Target, an HMA domain-containing protein (its residues carry no prefix): MDGHGNTHRTGARPMSTTVFAVDGMSCGHCEKTVSAGLAVLPGVTAVTADAKAGRVTVTGDVDEAGVRAAVDEAGFVLTGRV

Starting antibody Fv (heavy chain H: and light chain L:, each numbered sequentially): VH: QVQLQESGPGLVKPSETLSLTCTVSGFIISLNALHWVRQAPGKGLEWLGVIYSLTVTDYNTPFTSRLTISVDTSKNQFSLKLSSVTAADTAVYYCARFFRGALAHWGQGTLVTVSS VL: EIVLTQSPDFQSVTPKEKVTITCRASQSVGRDLHWYQQKPDQSPKLLIKHASTLESGIPSRFSGSGSGTDFTLTINSLEAEDAATYYCQQLWSDDATFGQGTKLEIK

The two are predicted to dock like this:
């Protein structure tokens, strides 16, 4: 039984991985700026930024509003989830 | 209003460490990539390095053994230390903010002369 | 690592002329090539980013083009205030680099 609210099971859930679409990245410095800025957010354990794909992969228990704010601060635009 | 302002001694003796500070405002220092660039008198711009966050840096290859860039978030400052200086390190030093893919915001620059 | 070579190093120009400055990269930088203007005793000022995107507040007589290894900055009708040194820059690689500069001087 893995239903919500009535399971008696315990277990660690895997770290979640979320992929965001991010506009405006064009270079390795862009990738490092975004990934380093996101890495300092609470709950983040790993970040990979791919400027060619326009995507940022975040591993951890993340607040999307926090991710958006950090991306905006770095000068880029979070356009959604993938 | 984004502002960057370099400060530090204008004169440094050979073999000593050049130490500069850039005080910033108008953005969150720990979420921004911050660069140091220098220009020797009559010469072109030379990129020195960047700090992307608290401890993540890239240094221009010729400077990797002498250069340290660091940040103090409590003071809204990031700093440059260049060890073992010679007359070749005499330059105007600029701090700059990477924003939307380029160095969009610059300090006014500070001249550092290396002389006995 | 990536060398940017500008041409010419120096050019004496007359107002209202069309001026072209080139930047050649030793390796492809995609469109990651930016242009800065520096007047005497001033900080560099961003003109164009990503080869062709004009920065806010920059006059429309400035334009940029190119991709890969060959890039051009154009001033379509030079004004006296455009006398300055111009630099290209790439941020594609970890070792960011500037071109050596092109000085424009009013004839």
């Amino acid at each position: 039984m893995d239903g919500h609210g009535n399971t008696h099971r315990t277990g660690a859930r895997p770290m979640s991985t979320t992929v965001f679409a991010v506009d405006g990245m064009s270079c390795g410095h862009c990738e490092k700026t975004v990934s380093a800025g996101l890495a300092v957010l609470p709950g983040v354990t790993a970040v990979t930024a791919d400027a060619k794909a326009g995507r940022v992969t975040v591993t951890g228990d993340v607040d999307e509003a926090g991710v958006r704010a950090a991306v905006d601060e770095a000068g880029f635009v979070l356009t959604g989830r993938v | 209003q984004v502002q960057l302002q370099e400060s530090g001694p204008g004169l440094v003796k050979p073999s000593e460490t050049l130490s500069l500070t850039c005080t910033v405002s108008g953005f969150i220092i720990s979420l921004n990539a911050l660069h140091w660039v220098r220009q020797a008198p009559g010469k072109g711009l030379e990129w020195l390095g960047v700090i992307y966050s608290l401890t993540v840096t890239d240094y221009n290859t010729p400077f990797t053994s002498r250069l340290t860039i660091s940040v103090d978030t409590s003071k809204n400052q990031f700093s440059l230390k260049l060890s073992s200086v010679t007359a070749a390190d005499t330059a105007v030093y600029y701090c700059a903010r990477f924003f939307r893919g380029a160095l969009a915001h610059w300090g006014q620059g500070t001249l550092v002369t290396v002389s006995s | 690592e990536i060398v940017l070579t500008q041409s010419p190093d120096f050019q004496s120009v007359t107002p209202k002329e069309k001026v072209t400055i080139t930047c050649r990269a030793s390796q492809s930088v995609g469109r990651d090539l930016h242009w800065y203007q520096q007047k005497p005793d001033q900080s560099p000022k961003l003109l164009i980013k990503h080869a062709s995107t004009l920065e806010s507040g920059i006059p429309s007589r400035f334009s940029g083009s190119g991709s890969g290894t060959d890039f051009t900055l154009t001033i379509n009708s030079l004004e006296a205030e455009d006398a300055a040194t111009y630099y290209c820059q790439q941020l594609w690689s970890d070792d960011a680099t500037f071109g050596q500069g092109t000085k424009l001087e009013i004839k």

All structures and binding changes here are a model's predictions rather than measurements.

## Mutant 1

Q: In the starting design, our first reference, L:Ala96 only grazes target His29. What does L:Ala96His do?

A: It scores below the reference. The new histidine and H:His35 both hydrogen-bond to His29, but His29 loses its contact with H:Trp47 and its bonds to the backbone of L:Ser93 and L:Asp94. The larger ring probably disturbs an already well-fitted pocket.

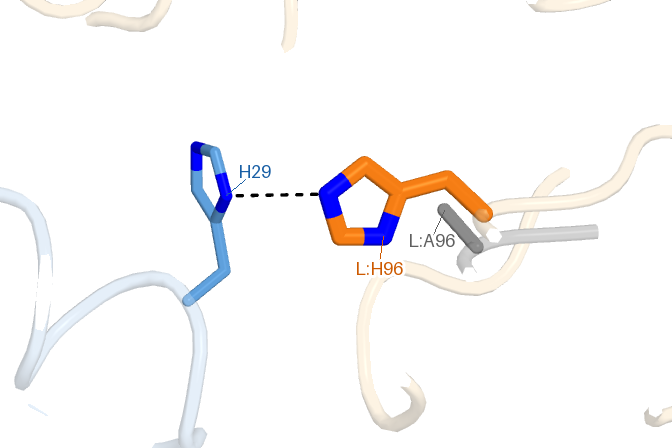
L:Ala96His beside target His29, with the old side chain gray, the new one orange and the target blue. The close-ups each come from a single predicted structure, whose polar contacts are dashed; some don't hold up in repeat predictions, and the text doesn't count them.

## Mutant 2

Q: H:Tyr52 hydrogen-bonds to His29 and lies against His29, Lys32 and Thr33, while L:His50 hydrogen-bonds to Ser26. How does H:Tyr52Glu/L:His50Leu fare?

A: Predicted affinity decreases sharply. The model cannot place this antibody reliably, so no contacts explain the drop, and either mutation could be responsible.

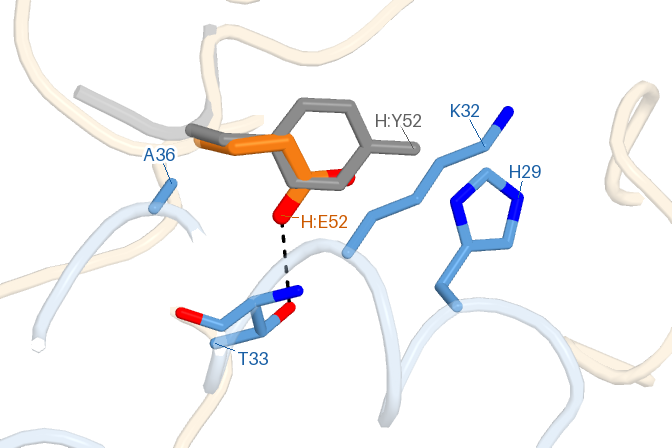
H:Tyr52Glu with target His29, Lys32, Thr33 and Ala36.

## Mutant 3

Q: H:Ile28 touches Glu73 and bonds to it through its own backbone. What follows from H:Ile28His/H:Tyr52Gly, which also removes the ring beside His29, Lys32 and Thr33?

A: The mutant ranks far lower, and its binding mode is uncertain. Glycine may loosen CDR-H2, or histidine may fit poorly beside Glu73.

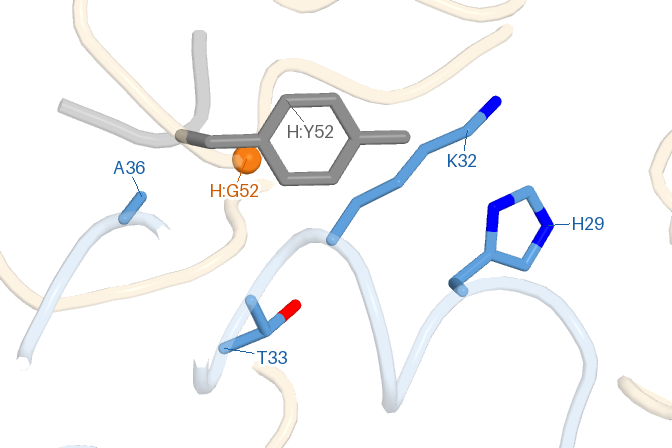
H:Tyr52Gly with target His29, Lys32, Thr33 and Ala36.

## Mutant 4

Q: H:Gly101 brushes Cys30 and Phe76, and L:Leu91 rests on His29. What is the effect of H:Gly101Asp/L:Leu91Tyr?

A: It is predicted to bind worse. The aspartate hydrogen-bonds to Ser26 and the tyrosine still meets His29, but His29 loses H:Trp47 and its bond to the L:Asp94 backbone. Added bulk at either position may shift the fit around His29.

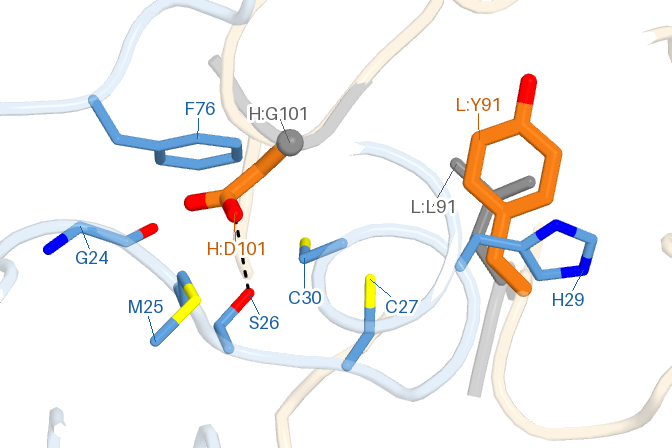
H:Gly101Asp/L:Leu91Tyr near target Ser26, His29, Cys30 and Phe76.

## Mutant 5

Q: H:Asp58 forms a salt bridge with Lys32, which H:Tyr52 also touches. How does H:Tyr52His/H:Asp58Tyr compare?

A: It scores far below the reference. Both new rings contact Lys32 and the histidine bonds to Thr33, but the salt bridge is gone, as are the contacts from H:Tyr52 and H:Trp47 to His29. The new interactions apparently cannot replace the old ones, though neither mutation is tested alone.

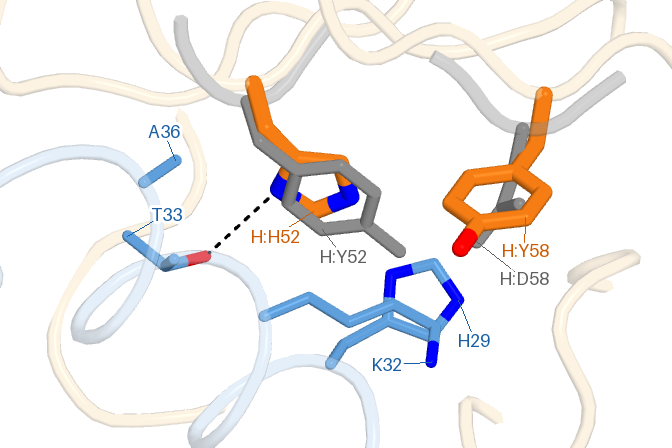
H:Tyr52His/H:Asp58Tyr with target His29, Lys32 and Thr33.

## Mutant 6

Q: H:Ala33 sits against Thr33, and H:Ile28 against Glu73. What happens with H:Ile28His/H:Ala33His?

A: The pair is predicted to destabilize the complex greatly, and no dependable structure emerges. A ring may not fit where alanine's methyl group meets Thr33, but H:Ile28His, shared with mutant 3, is also a suspect.

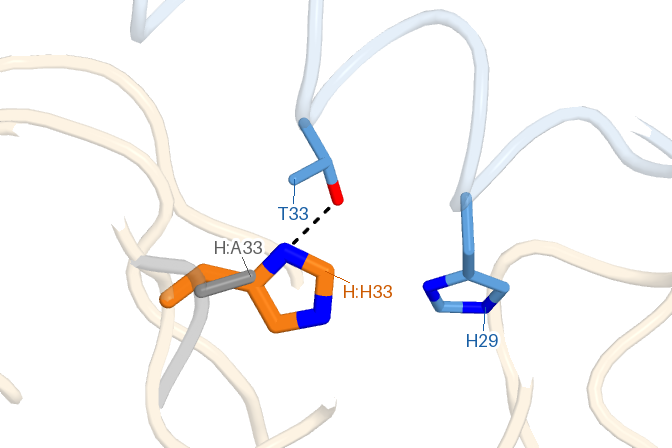
H:Ala33His beside target His29 and Thr33.

## Mutant 7

Q: H:Arg100, in CDR-H3, leans on Gly75. What does H:Arg100Ser change?

A: Predicted affinity increases greatly, and this mutant becomes the reference. Serine keeps the Gly75 contact, hydrogen-bonds to that residue's backbone and makes a backbone-to-backbone bond with Ala74. Nearby, H:Phe98 reaches Phe76 and H:Phe99 reaches Glu73. A small polar side chain probably lets the loop settle against the exposed backbone at the end of the target helix.

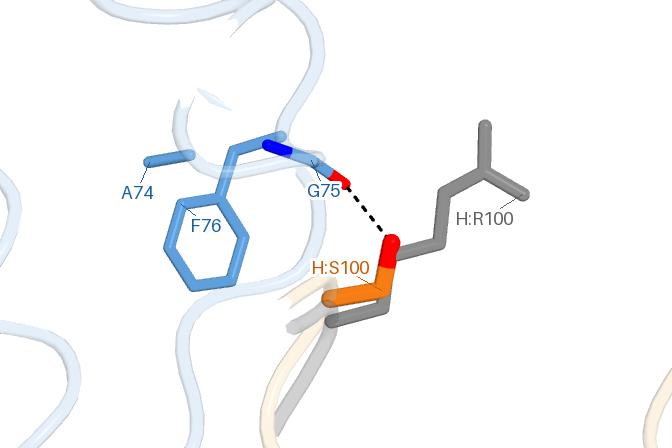
H:Arg100Ser with target Ala74, Gly75 and Phe76.

## Mutant 8

Q: H:Phe27 skims Glu73, while H:Tyr52 covers His29, Lys32 and Thr33. Where does H:Phe27Tyr/H:Tyr52Ala rank?

A: It is about level with the reference, which stays. The new tyrosine still skims Glu73, and the alanine makes only faint contacts. However, H:His35 now meets His29, H:Val56 meets Ala36, and H:Ser53 bonds to the Gly37 backbone. These gains may compensate for the missing ring.

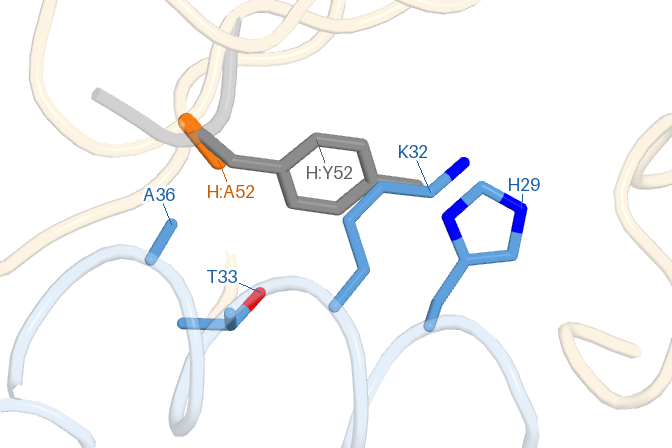
H:Tyr52Ala with target His29, Lys32, Thr33 and Ala36.

## Mutant 9

Q: H:Ser30 lightly touches Val40, as H:Gly101 does Cys30 and Phe76. How does H:Ser30Gly/H:Gly101His fare?

A: It ranks lower. The histidine bonds to Ser26 and the Gly24 backbone, while H:Phe98 loses His29 and L:Asp32 loses a bond to Ser26. As in mutant 4, a side chain replacing H:Gly101 may gain bonds at its neighbors' expense, although both mutants carry a second mutation.

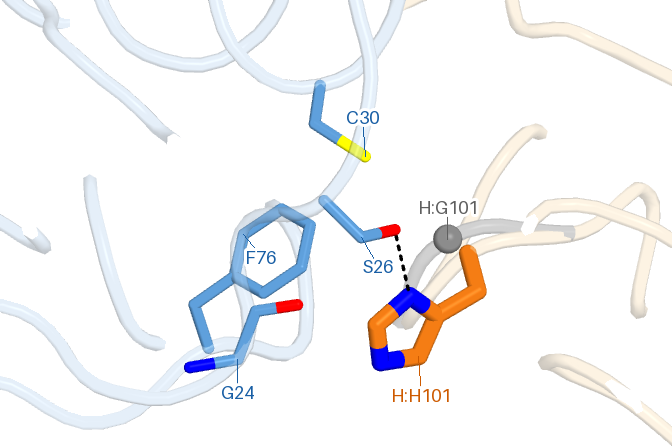
H:Gly101His with target Gly24, Ser26, Cys30 and Phe76.

## Mutant 10

Q: Return to H:Phe27, near Glu73, and H:Tyr52, over His29, Lys32 and Thr33. What does H:Phe27Tyr/H:Tyr52Asp do?

A: It is predicted to bind far worse, with no trustworthy placement on the target. It differs from mutant 8 only by aspartate in place of alanine, which points to the aspartate. Partly burying a carboxylate may be costly despite nearby Lys32, an idea that also fits the glutamate of mutant 2.

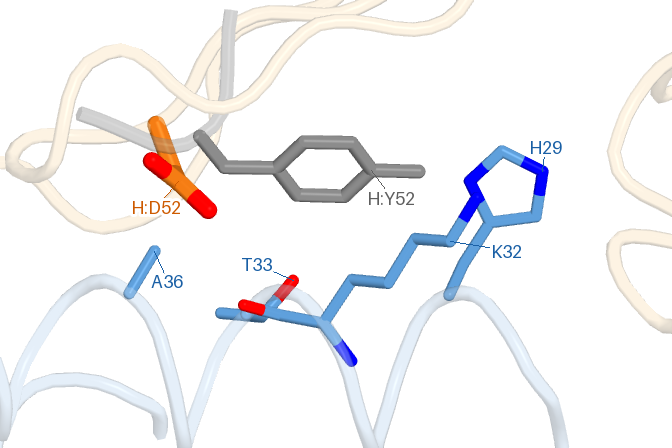
H:Tyr52Asp laid onto the reference's pose, with target His29, Lys32, Thr33 and Ala36.

## Mutant 11

Q: H:Ile29 has no consistent target contact, while L:Asp32 bonds to Ser26 and touches Cys27. What comes of H:Ile29Pro/L:Asp32Thr?

A: It scores above the reference and replaces it. Threonine keeps the Cys27 contact, and proline stays off the target. Ser26 loses its bonds to L:Asp32 and L:His50, and H:Phe98 loses Phe76, so the contacts do not explain the gain. Proline might stiffen CDR-H1, or a neutral residue might suit the surface at Cys27.

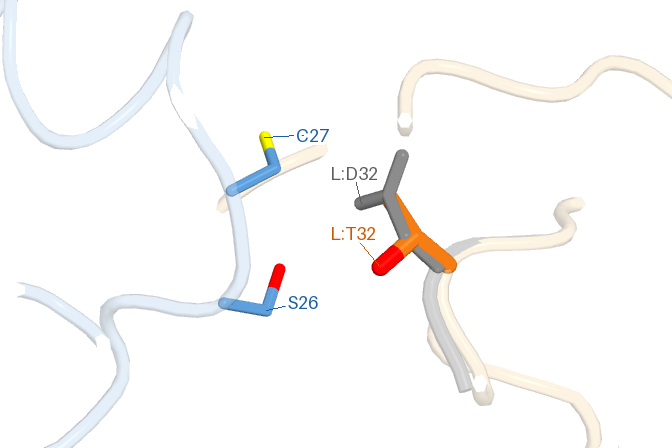
L:Asp32Thr beside target Ser26 and Cys27.

## Mutant 12

Q: L:Asp94 bonds to His29 through its backbone and forms a salt bridge with Lys32. What is the effect of L:Asp94Ser?

A: Predicted affinity is essentially unchanged, and the reference stays. The backbone bond survives while the salt bridge disappears. That bridge seems dispensable, perhaps because H:Asp58 still pairs with Lys32.

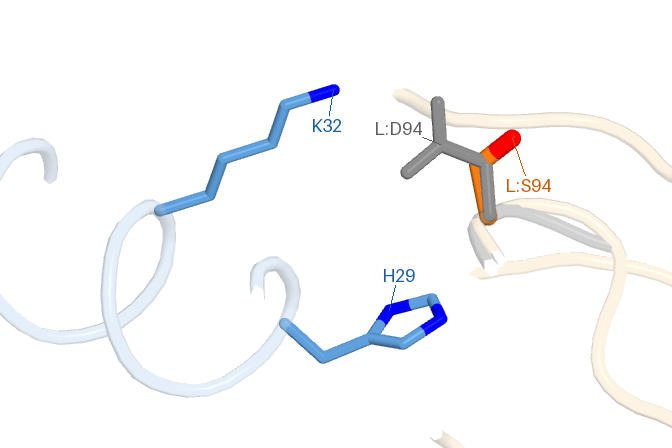
L:Asp94Ser with target His29 and Lys32.

## Mutant 13

Q: L:Leu91 lies against His29. How does L:Leu91Ile compare?

A: It ranks about the same and is not kept. Isoleucine also contacts His29, suggesting that either aliphatic shape can line this side of the pocket.

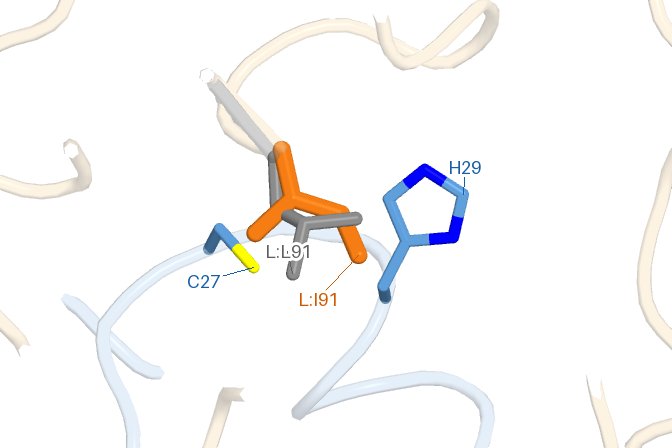
L:Leu91Ile with target Cys27 and His29.

## Mutant 14

Q: H:Phe98 nestles against His29, Cys30 and Thr33, and L:Asp94 engages His29 and Lys32. What happens with H:Phe98Tyr/L:Asp94Asn?

A: Predicted affinity decreases. Tyrosine keeps the ring's contacts and adds a bond to the Cys30 backbone, while asparagine trades the salt bridge for a hydrogen bond. Since mutant 12 tolerates losing that bridge, the cost of burying a hydroxyl is the likelier cause, though it is not isolated.

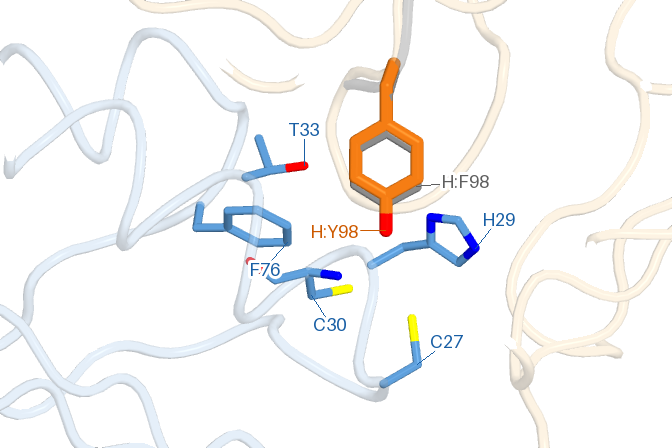
H:Phe98Tyr among target Cys27, His29, Cys30, Thr33 and Phe76.

## Mutant 15

Q: H:Leu34 makes no lasting target contact, and H:Ser53 rests on Ala36. What does H:Leu34Val/H:Ser53Gly do?

A: The pair is predicted to stabilize the complex, giving a new reference. Valine remains off the target and glycine only grazes Ala36, so the contacts offer no explanation. Either smaller residue might help the heavy-chain loops adopt a more favorable shape.

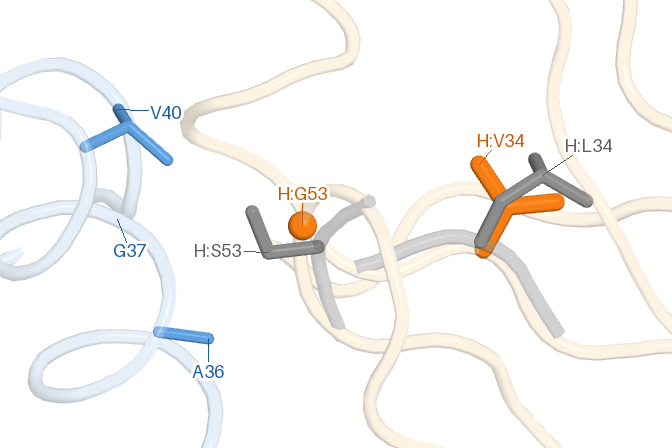
H:Leu34Val/H:Ser53Gly with target Ala36, Gly37 and Val40.

## Mutant 16

Q: H:Phe27 is in slight contact with Glu73, and L:Thr32 sits on Cys27. Where does H:Phe27Lys/L:Thr32Asn rank?

A: It ranks far lower. Asparagine bonds to Ser26 instead of touching Cys27, and lysine has no steady partner on the target. CDR-H1 contacts rearrange: H:Ile28 and H:Leu31 lose Glu73, H:Pro29 gains it, and H:Leu31 picks up Val34 and Leu38. The phenylalanine may support this loop from within, though the light-chain mutation could also contribute.

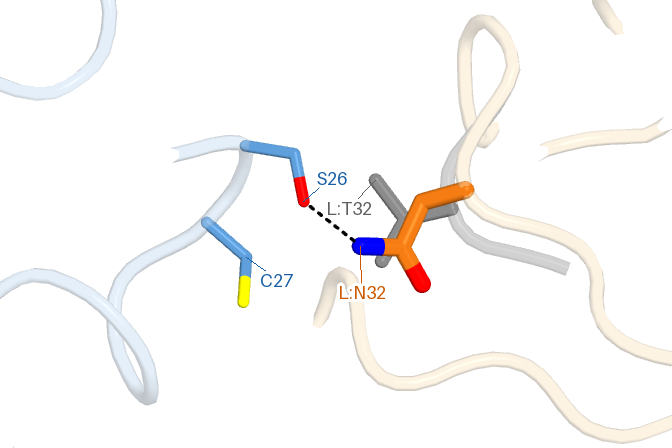
L:Thr32Asn beside target Ser26 and Cys27.

## Mutant 17

Q: H:Leu31 contacts Gly37, Ala70 and Glu73. How does H:Leu31Lys fare?

A: It scores about level with the reference and is not adopted. Lysine keeps those contacts and also reaches Val40. Its hydrocarbon stem probably stands in for leucine, with no salt bridge to Glu73 appearing.

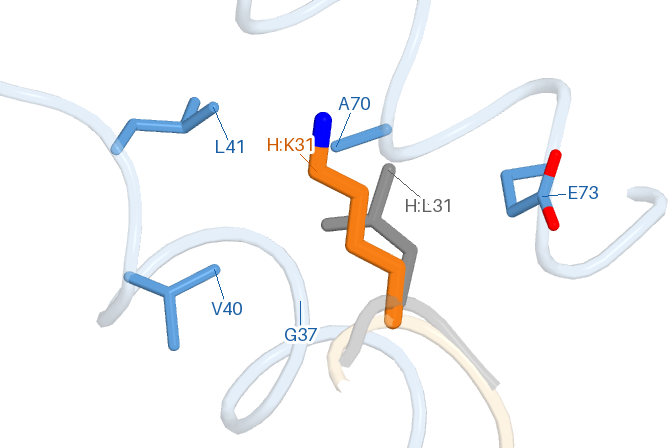
H:Leu31Lys with target Gly37, Val40, Ala70 and Glu73.

## What the predictions favor

The best design is mutant 15, which carries H:Ile29Pro/H:Leu34Val/H:Ser53Gly/H:Arg100Ser/L:Asp32Thr and is predicted to bind far better than the start.

Its sequence: VH: QVQLQESGPGLVKPSETLSLTCTVSGFIPSLNAVHWVRQAPGKGLEWLGVIYGLTVTDYNTPFTSRLTISVDTSKNQFSLKLSSVTAADTAVYYCARFFSGALAHWGQGTLVTVSS VL: EIVLTQSPDFQSVTPKEKVTITCRASQSVGRTLHWYQQKPDQSPKLLIKHASTLESGIPSRFSGSGSGTDFTLTINSLEAEDAATYYCQQLWSDDATFGQGTKLEIK

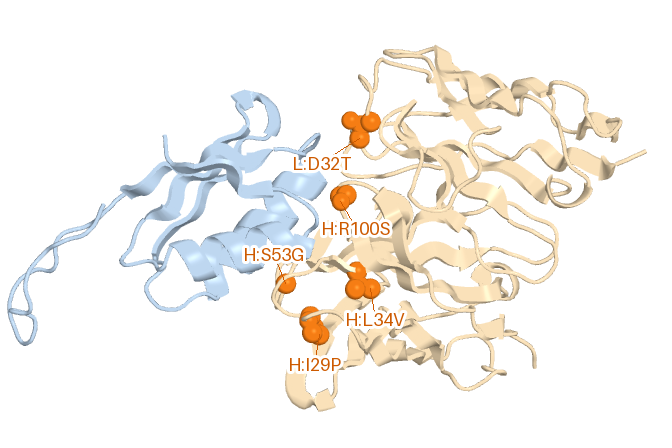
The final complex, with the target pale blue, the binder pale orange and side chains that differ from the start as orange spheres.

The predictions favor a snug pocket around target His29, lined by H:Trp47, H:Tyr52, H:Phe98 and L:Leu91 (or isoleucine), with hydrogen bonds from the backbone of L:Ser93 and L:Asp94. Beside it, small H:Ala33 meets Thr33 and acidic H:Asp58 pairs with Lys32, while the charge on L:Asp94 appears optional.

At Glu73 to Gly75, the clearest preference is for small, polar H:Ser100, which bonds to the target backbone next to aromatic H:Phe99. H:Ile28, H:Asn32 and H:Arg97 hydrogen-bond to Glu73, and H:Leu31 supplies a nonpolar surface that lysine can match. H:Ile29Pro/L:Asp32Thr and H:Leu34Val/H:Ser53Gly are favored as pairs, with their individual contributions unknown.

The predictions argue against an acid in place of H:Tyr52, although alanine can be tolerated there. Less certainly, because the mutations come in pairs, they disfavor enlarging H:Gly101 or H:Ala33, putting histidine at H:Ile28 or lysine at H:Phe27, and adding a hydroxyl to H:Phe98. They also disfavor crowding His29, as L:Ala96His appears to do: a new hydrogen bond is a poor trade when it displaces contacts that already fit.